The chemical problem at this site is that exposed hydrocarbon side chains sit right beside a crowd of acidic and basic ones. A binder has to cover the nonpolar surface while leaving each nearby charge with either a partner or access to water. The target is an acyl carrier protein from Actinomycetes, and the binder is a 126-residue nanobody. Every structure and binding effect here is a computational judgment, drawn from how a structure predictor rates the interface, and none is measured.

Target sequence: MPESSDRAEVFEGLAHIISNILKIPLDRITEESRITDLALVESIKLLRIAGKMERQFGIELEDDVLFQKAPLGDIANEVVALRRAARDEQRSAA

Starting nanobody: EVQLVESGGGLVQAGDSLRLSCTASGRTSSIYSVAWFRQAPGKEREFVSVIFLRVGVTDYADSVRGRFSISADSAKNTVYLQMNSLKPEDTAVYYCAVRGRPKGGGWEDPDEMDHWGQGTQVTVSS

Predicted complex (target, then binder):
Amino acid sequence: MPESSDRAEVFEGLAHIISNILKIPLDRITEESRITDLALVESIKLLRIAGKMERQFGIELEDDVLFQKAPLGDIANEVVALRRAARDEQRSAA
Amino acid sequence: EVQLVESGGGLVQAGDSLRLSCTASGRTSSIYSVAWFRQAPGKEREFVSVIFLRVGVTDYADSVRGRFSISADSAKNTVYLQMNSLKPEDTAVYYCAVRGRPKGGGWEDPDEMDHWGQGTQVTVSS
């Protein structure tokens, strides 16, 4: 069950991580943005972004998630789904 | 658990090369990145190099960039650090360390490593 506040929190967090690591203004980052359109991005910086997302949202990302040319909104949707799955697994183990 | 064994250290002259090895055993499937750190007498442990095994991405501290090269042989569960043009300032105990997931941006931070090897001494005389 997706909740608009959960997705909004995820996109805001993703945007802040990208803004901080790529040194671009937050207002240039939208759900239609693609990382490759925002800046020339070295592979090590993509791994920093992915690592920050994993830590902030308590998830495990596939290595290729940020190497995709998908819009950030699609990436946020995947993070929401992974975050929900991680919470469900934690509640079942408890 | 994961166990790490470093080898290849020794005493060399300035300008020489050495290759360090770090062999992993145990639950190696949990390893996402392998890093080398070093600790000189009286100093804190400092980052040297990292390799991300699945994607093959590498990075280096500025002090060794261009002189050191990190690589992996997945068939042998071994990571190598090729150290060229060695300087007396490179004298240290070199440690390999591994990190799994999920970790935010911590591959350069010794406090974020999951497992450490025992270390191997590298001494570079002038």

Residues are numbered sequentially along each chain, without an antibody numbering scheme. Mutations are always in the binder, and each trial is compared with the running best. At the outset, that is the starting nanobody, which the prediction cannot place reliably on the target.

## Trial 1: K103R

K103R, in CDR3, ranks about level with the start. The arginine forms a salt bridge with target E54, a natural pairing for its positively charged guanidinium group. That bridge brings no overall gain, and the starting design remains the running best.

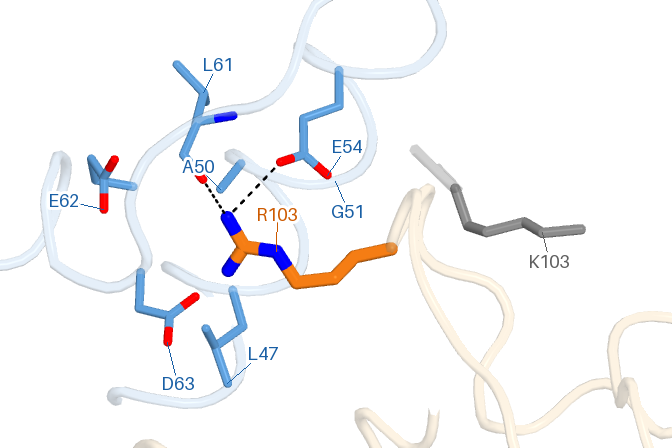
K103R near target E54, L61 and D63, with the old side chain in gray, the new one in orange and target residues in blue. Here and below, any dashes link polar atoms that lie close in one sampled model; the text counts only contacts that most of the models share.

## Trial 2: W107Y

The CDR3 mutation W107Y ranks lower. Tyrosine is smaller and more polar than tryptophan, but neither version settles into a dependable pose, so there are no contacts to explain the drop. W107 stays.

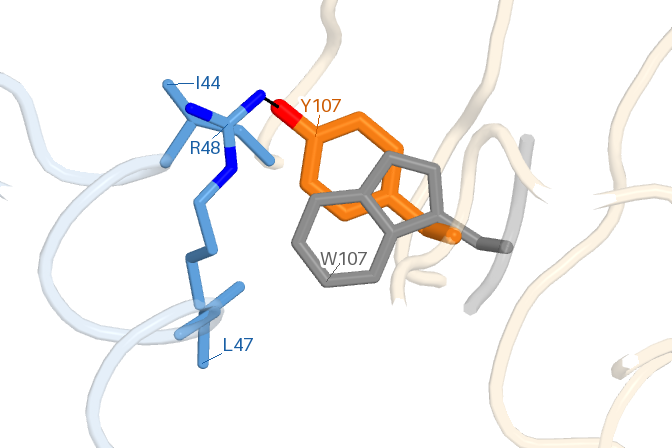
W107Y with target I44, L47 and R48.

## Trial 3: P102L

P102L, also in CDR3, is expected to enhance affinity. The binder now has a defined pose, with the leucine lying against target A50, G51 and E54. Alanine and glycine leave a shallow spot on a helix, and leucine plausibly has the reach to cover it. Removing proline may also free the loop's backbone. This design becomes the running best.

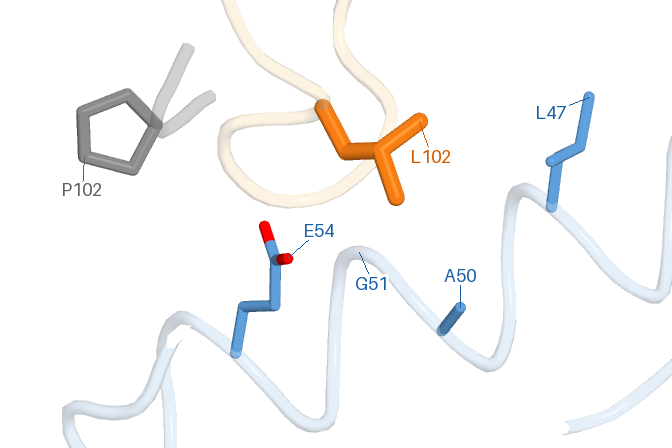
P102L with target L47, A50, G51 and E54, the old binder laid onto the new pose.

## Trial 4: Y32R

With Y32R in CDR1, the design ranks higher. The tyrosine only grazes target L47 and D63, whereas arginine forms a salt bridge with D63 and a hydrogen bond to the backbone of target L61. This target loop is rich in acids and offers backbone oxygens too, which likely suits a long, positive hydrogen-bond donor. R32 is carried forward.

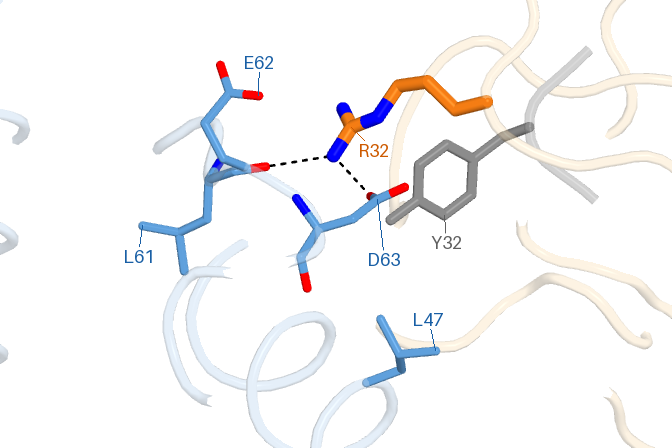
Y32R with target L47, L61, E62 and D63.

## Trial 5: V57W

V57W, in CDR2, ranks far lower. The valine nestles against target S43, I44, L47 and F67, a mostly hydrophobic patch, and with tryptophan the binder loses its defined pose. Both residues are hydrophobic, so the likely trouble is size: an indole may not fit where valine does. V57 is kept.

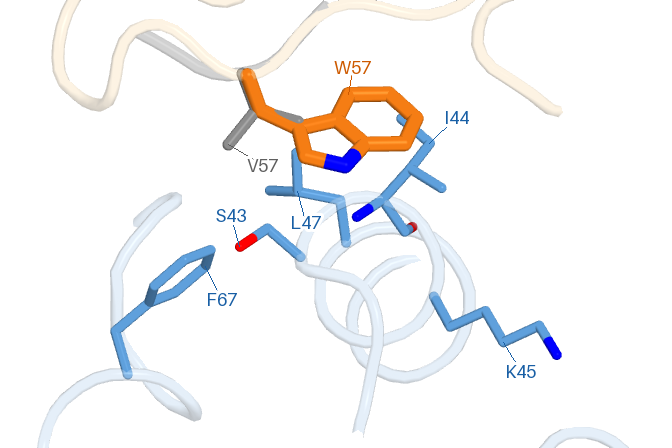
V57W with target S43, I44, L47 and F67, the variant laid onto the earlier design's pose.

## Trial 6: F52M and R54E

Together, F52M and R54E in CDR2 are expected to reduce affinity sharply. In the running best, binder F52 rests on target I44 and L47, and binder R54 pairs with target E62. The variant has no reliable placement. It gives up an aromatic ring and points an acid toward an acidic loop, and either could be responsible. Both are discarded.

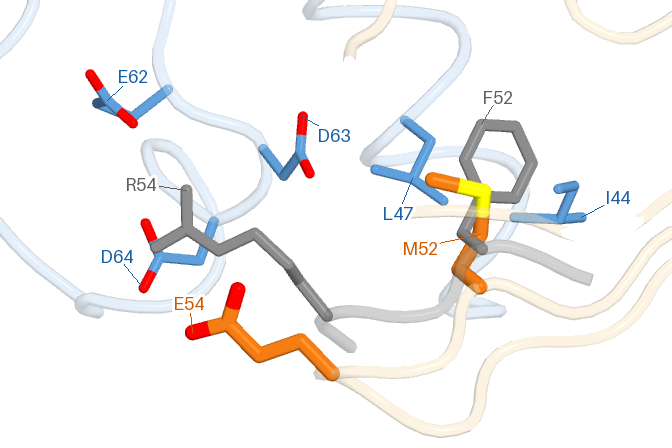
F52M and R54E with target I44, L47, E62, D63 and D64.

## Trial 7: L102H and G104E

The CDR3 pair L102H and G104E ranks lower. Histidine contacts target G51 and hydrogen-bonds to E54, but loses the leucine's hold on L47 and A50. Glutamate at 104 leans against target R55, while the glycine's backbone hydrogen bond to G51 disappears. The new contacts apparently don't repay the lost ones, though the cost can't be assigned to either mutation. Neither is kept.

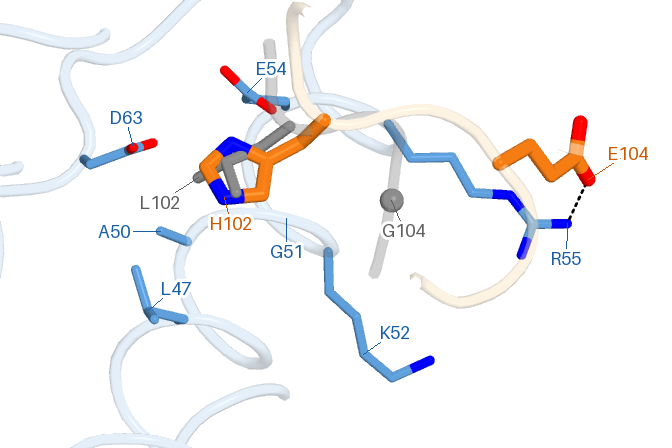
L102H and G104E with target L47, A50, G51, E54 and R55.

## Trial 8: F52Y

On its own, F52Y ranks far lower. The phenylalanine's contact with target I44 and L47 gives way to an uncertain pose. Only a hydroxyl has been added, which suggests that the ring sits in a space too tight or too nonpolar to accept it. F52 stays.

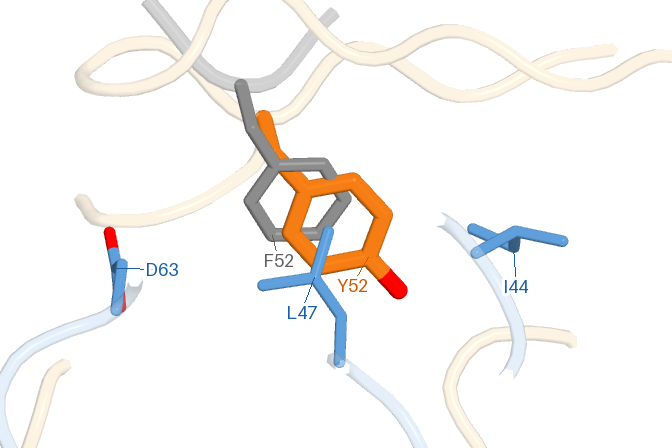
F52Y with target I44, L47 and D63.

## Trial 9: G105I and E108D

Combining G105I and E108D in CDR3 is predicted to reduce affinity. Both original residues engage target R48, G105 through a backbone hydrogen bond and E108 through a salt bridge. Isoleucine instead contacts target K52 and R55, with a backbone hydrogen bond to R55, and the shorter aspartate finds no lasting partner.

CDR2 gains some contact, but binder L102 leaves target L47, and binder R99 comes near the like charge of target R55. Letting go of R48 is a plausible cause, to which either mutation may contribute. The running best is unchanged.

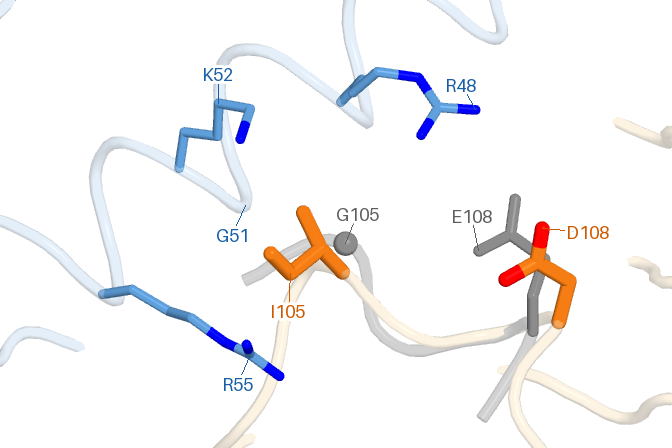
G105I and E108D with target R48, G51, K52 and R55.

## Trial 10: L102F and K103R

L102F with K103R leaves the ranking essentially unchanged. Phenylalanine covers target L47, A50 and E54 as leucine does and adds G51, while binder F52 loses touch with target I44. Arginine at 103, like lysine, only skims the target. Position 102 seems to tolerate a larger hydrophobe, at least in this pairing, but neither mutation is adopted.

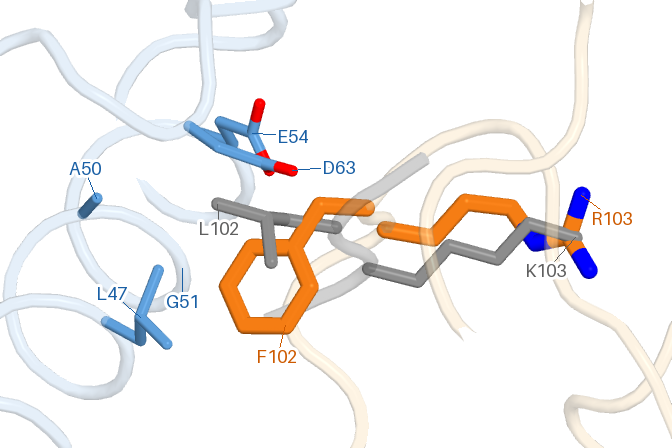
L102F and K103R with target L47, A50, G51 and E54.

## Trial 11: K103N

K103N ranks higher. The residue's own contacts hardly explain why: lysine brushes target E54, and asparagine brushes E54 and R55.

The larger changes are elsewhere. Binder R32 gains a salt bridge with target E60, while binder R101 leaves E60 and hydrogen-bonds to the backbone of target I59. Binder V55 picks up target L47 as L102 loses it. A short, neutral residue may let the loops settle differently. N103 joins the running best.

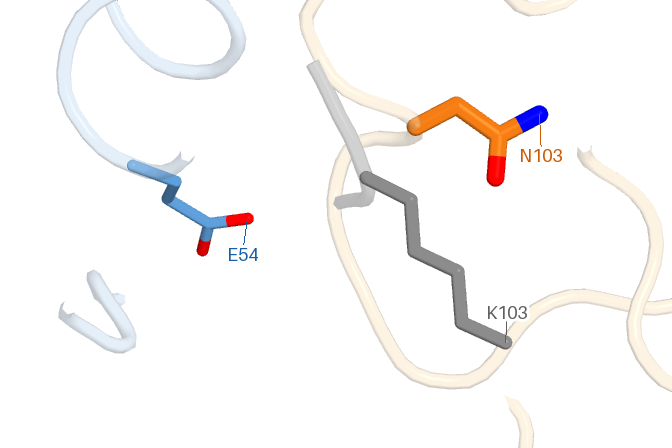
K103N beside target E54.

## Trial 12: F52M and G100A

The design carrying F52M in CDR2 and G100A in CDR3 ranks far lower. Methionine keeps target L47 but loses I44, and alanine gives up the glycine's faint contact with target E60. Binder R54 shifts from target E62 to D63, N103 gains a hydrogen bond to target R55, and R101 loses its bond to target I59.

A flexible methionine may be a poor substitute for a flat ring, although it is again not the only change. Both mutations are dropped.

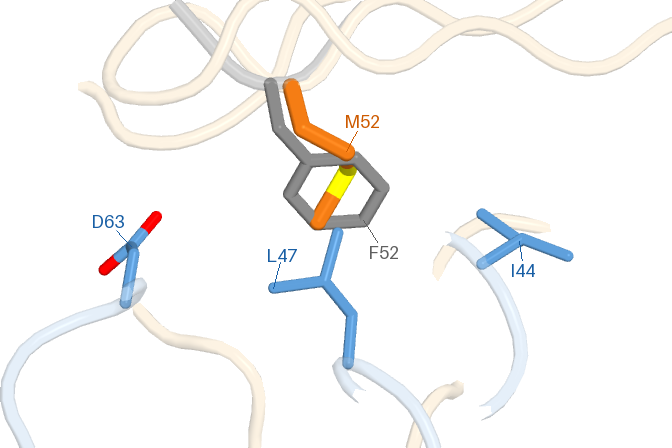
F52M with target I44, L47 and D63.

## Trial 13: R101H

A reduction in affinity is expected from R101H in CDR3. The arginine makes a salt bridge with target E54 and a hydrogen bond to the backbone of I59. Histidine, shorter and mostly uncharged, holds neither, and binder L102 also slips off target A50. Those losses plausibly account for the drop in this background, so R101 remains.

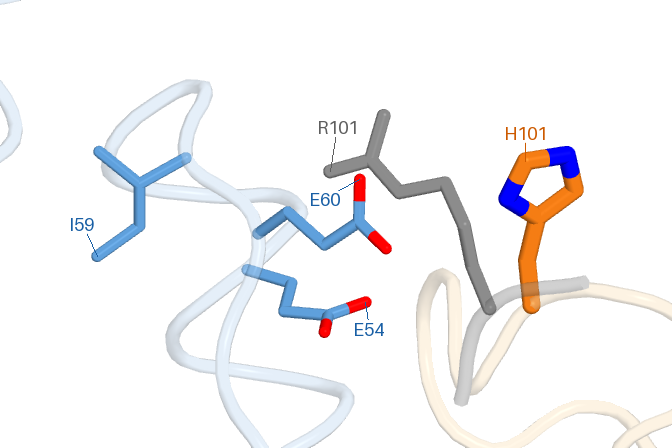
R101H with target E54, I59 and E60.

## Trial 14: R32Y

Reverting CDR1 with R32Y ranks lower. By now the arginine forms salt bridges with target E54, E60 and D63 and still bonds to the L61 backbone, whereas tyrosine merely rests against D63. Binder L102 also loses a backbone hydrogen bond to target E54. New salt bridges from binder R54 to target D63 and D64 evidently don't compensate. This agrees with trial 4, and R32 is retained.

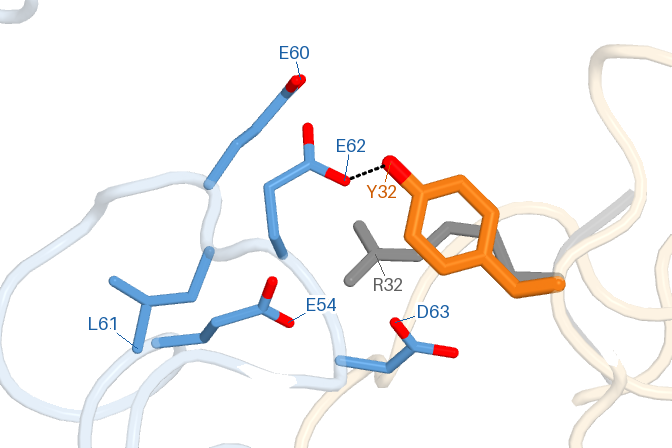
R32Y with target E54, E60, L61, E62 and D63.

## Trial 15: F52V

F52V is predicted to reduce affinity greatly. Valine touches target L47 but not I44, and CDR3 loosens too, with L102 leaving target A50 and G105 losing its hydrogen bond to target R48. Since both valine and tyrosine fare badly here, the position seems to need phenylalanine's particular size and nonpolar shape. F52 is kept.

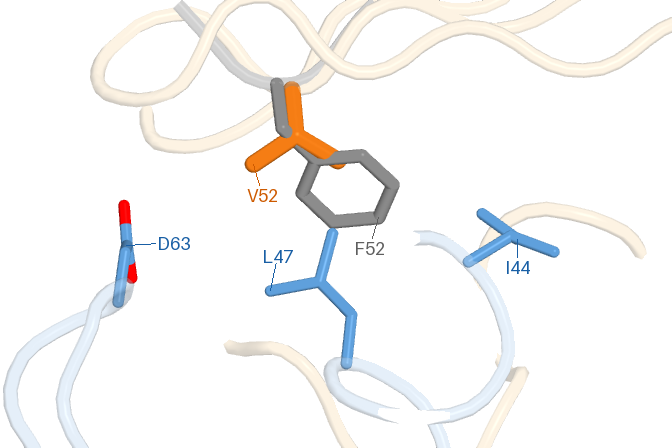
F52V with target I44, L47 and D63.

## Trial 16: R99A and R101H

R99A together with R101H, both in CDR3, ranks higher. Binder R99 sits close to target R55, positive against positive, and alanine removes that encounter without adding a contact. H101 gives up the arginine's salt bridge and hydrogen bond and only grazes target E54. Binder R54 switches from target E62 to D63.

R101H alone ranks lower against the same running best in trial 13, so the gain points to R99A, probably through relief of repulsion. R99A is not tested alone, so whether histidine helps or hinders beside it is unknown. Both mutations go forward.

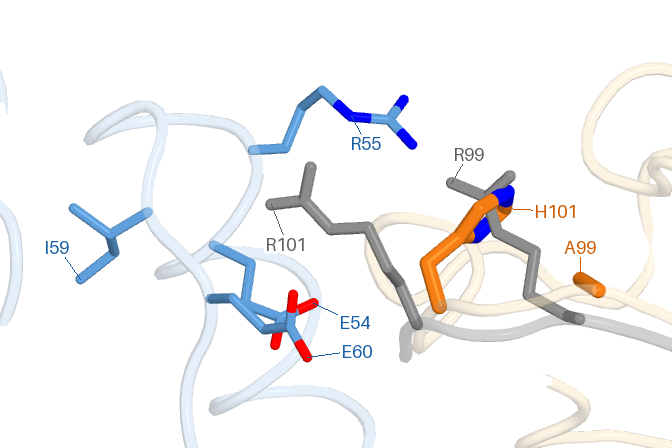
R99A and R101H with target E54, R55, I59 and E60.

## Trial 17: G100P and M113Y

Enhanced affinity is expected from G100P plus M113Y in CDR3. Neither position touches the target consistently before or after, so the contacts offer no explanation. Proline could stiffen the loop and tyrosine could support it from within, but these are guesses, and neither mutation can be credited separately. The pair enters the running best.

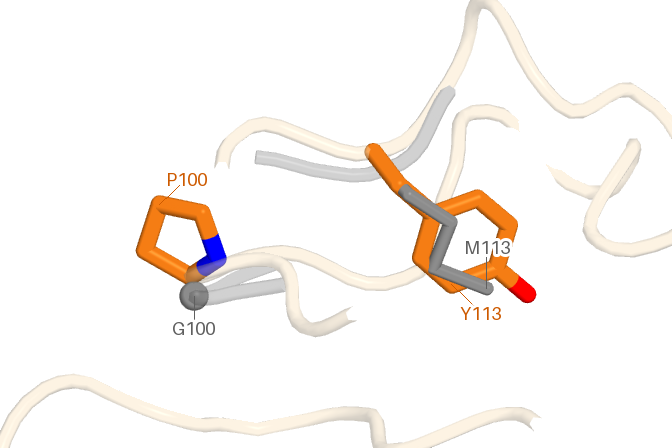
G100P and M113Y, with no target residue close enough to be drawn.

## Trial 18: G56D and D111G

G56D in CDR2 and D111G in CDR3 together rank about the same as the running best. Neither position has a persistent target contact in either version, and the net charge is unchanged, which fits the lack of effect. Neither is carried forward.

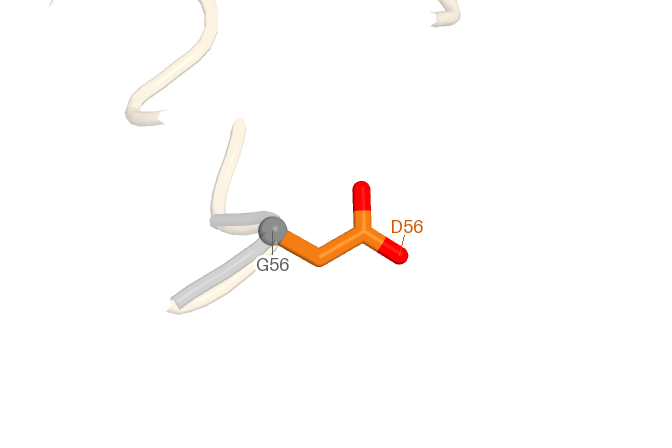
G56D, with no target residue close enough to be drawn.

## Trial 19: V57L and G104Y

With V57L in CDR2 and G104Y in CDR3, the design ranks lower. Leucine meets the same target residues as valine: S43, I44, L47 and F67. Tyrosine lies against target E54 and R55, where glycine lightly brushes G51, K52 and R55. The contacts show no clear culprit. Leucine may crowd its patch, or the loop may need glycine's flexibility. Both are discarded.

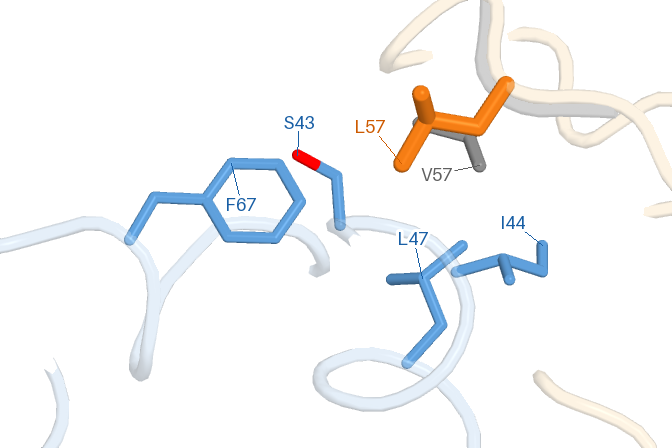
V57L with target S43, I44, L47 and F67.

## The resulting design

The overall best is the design from trial 17, carrying Y32R, R99A, G100P, R101H, P102L, K103N and M113Y. It ranks far higher than the start and has a confidently predicted interface.

Final nanobody: EVQLVESGGGLVQAGDSLRLSCTASGRTSSIRSVAWFRQAPGKEREFVSVIFLRVGVTDYADSVRGRFSISADSAKNTVYLQMNSLKPEDTAVYYCAVAPHLNGGGWEDPDEYDHWGQGTQVTVSS

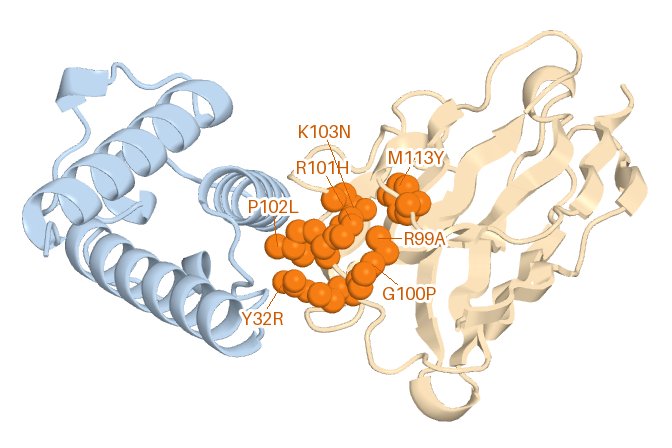
The whole final complex, with the target in pale blue, the binder in pale orange and side chains that differ from the start as orange spheres.

## What this target wants

The predictions favor close-fitting hydrophobic cover over target I44, L47 and F67, supplied by binder F52, V55, V57 and W107. Phenylalanine at 52 looks especially hard to replace, with compact valine preferred at 57 and tryptophan at 107. A hydrophobe such as leucine at 102 extends the cover over target A50 and G51.

Around that core, they favor matched charges. Binder R32 engages target E54, E60 and D63 along with the L61 backbone, and binder R54 pairs with E60 in the final model. On the basic side, binder D59 and E108 pair with target R48, the backbone of G105 hydrogen-bonds to it, and binder E112 pairs with target R55. Of these, only R32 is tested in isolation. Neutral asparagine is preferred to lysine at 103.

The predictions argue against a bulky ring at 57, a smaller or more polar residue at 52, and a positive charge at 99 near target R55. Replacing G104 or G105 also looks risky, although those changes only come paired with others. An added salt bridge or extra contact does not guarantee a higher ranking, so judge each mutation by what the whole interface gains and loses.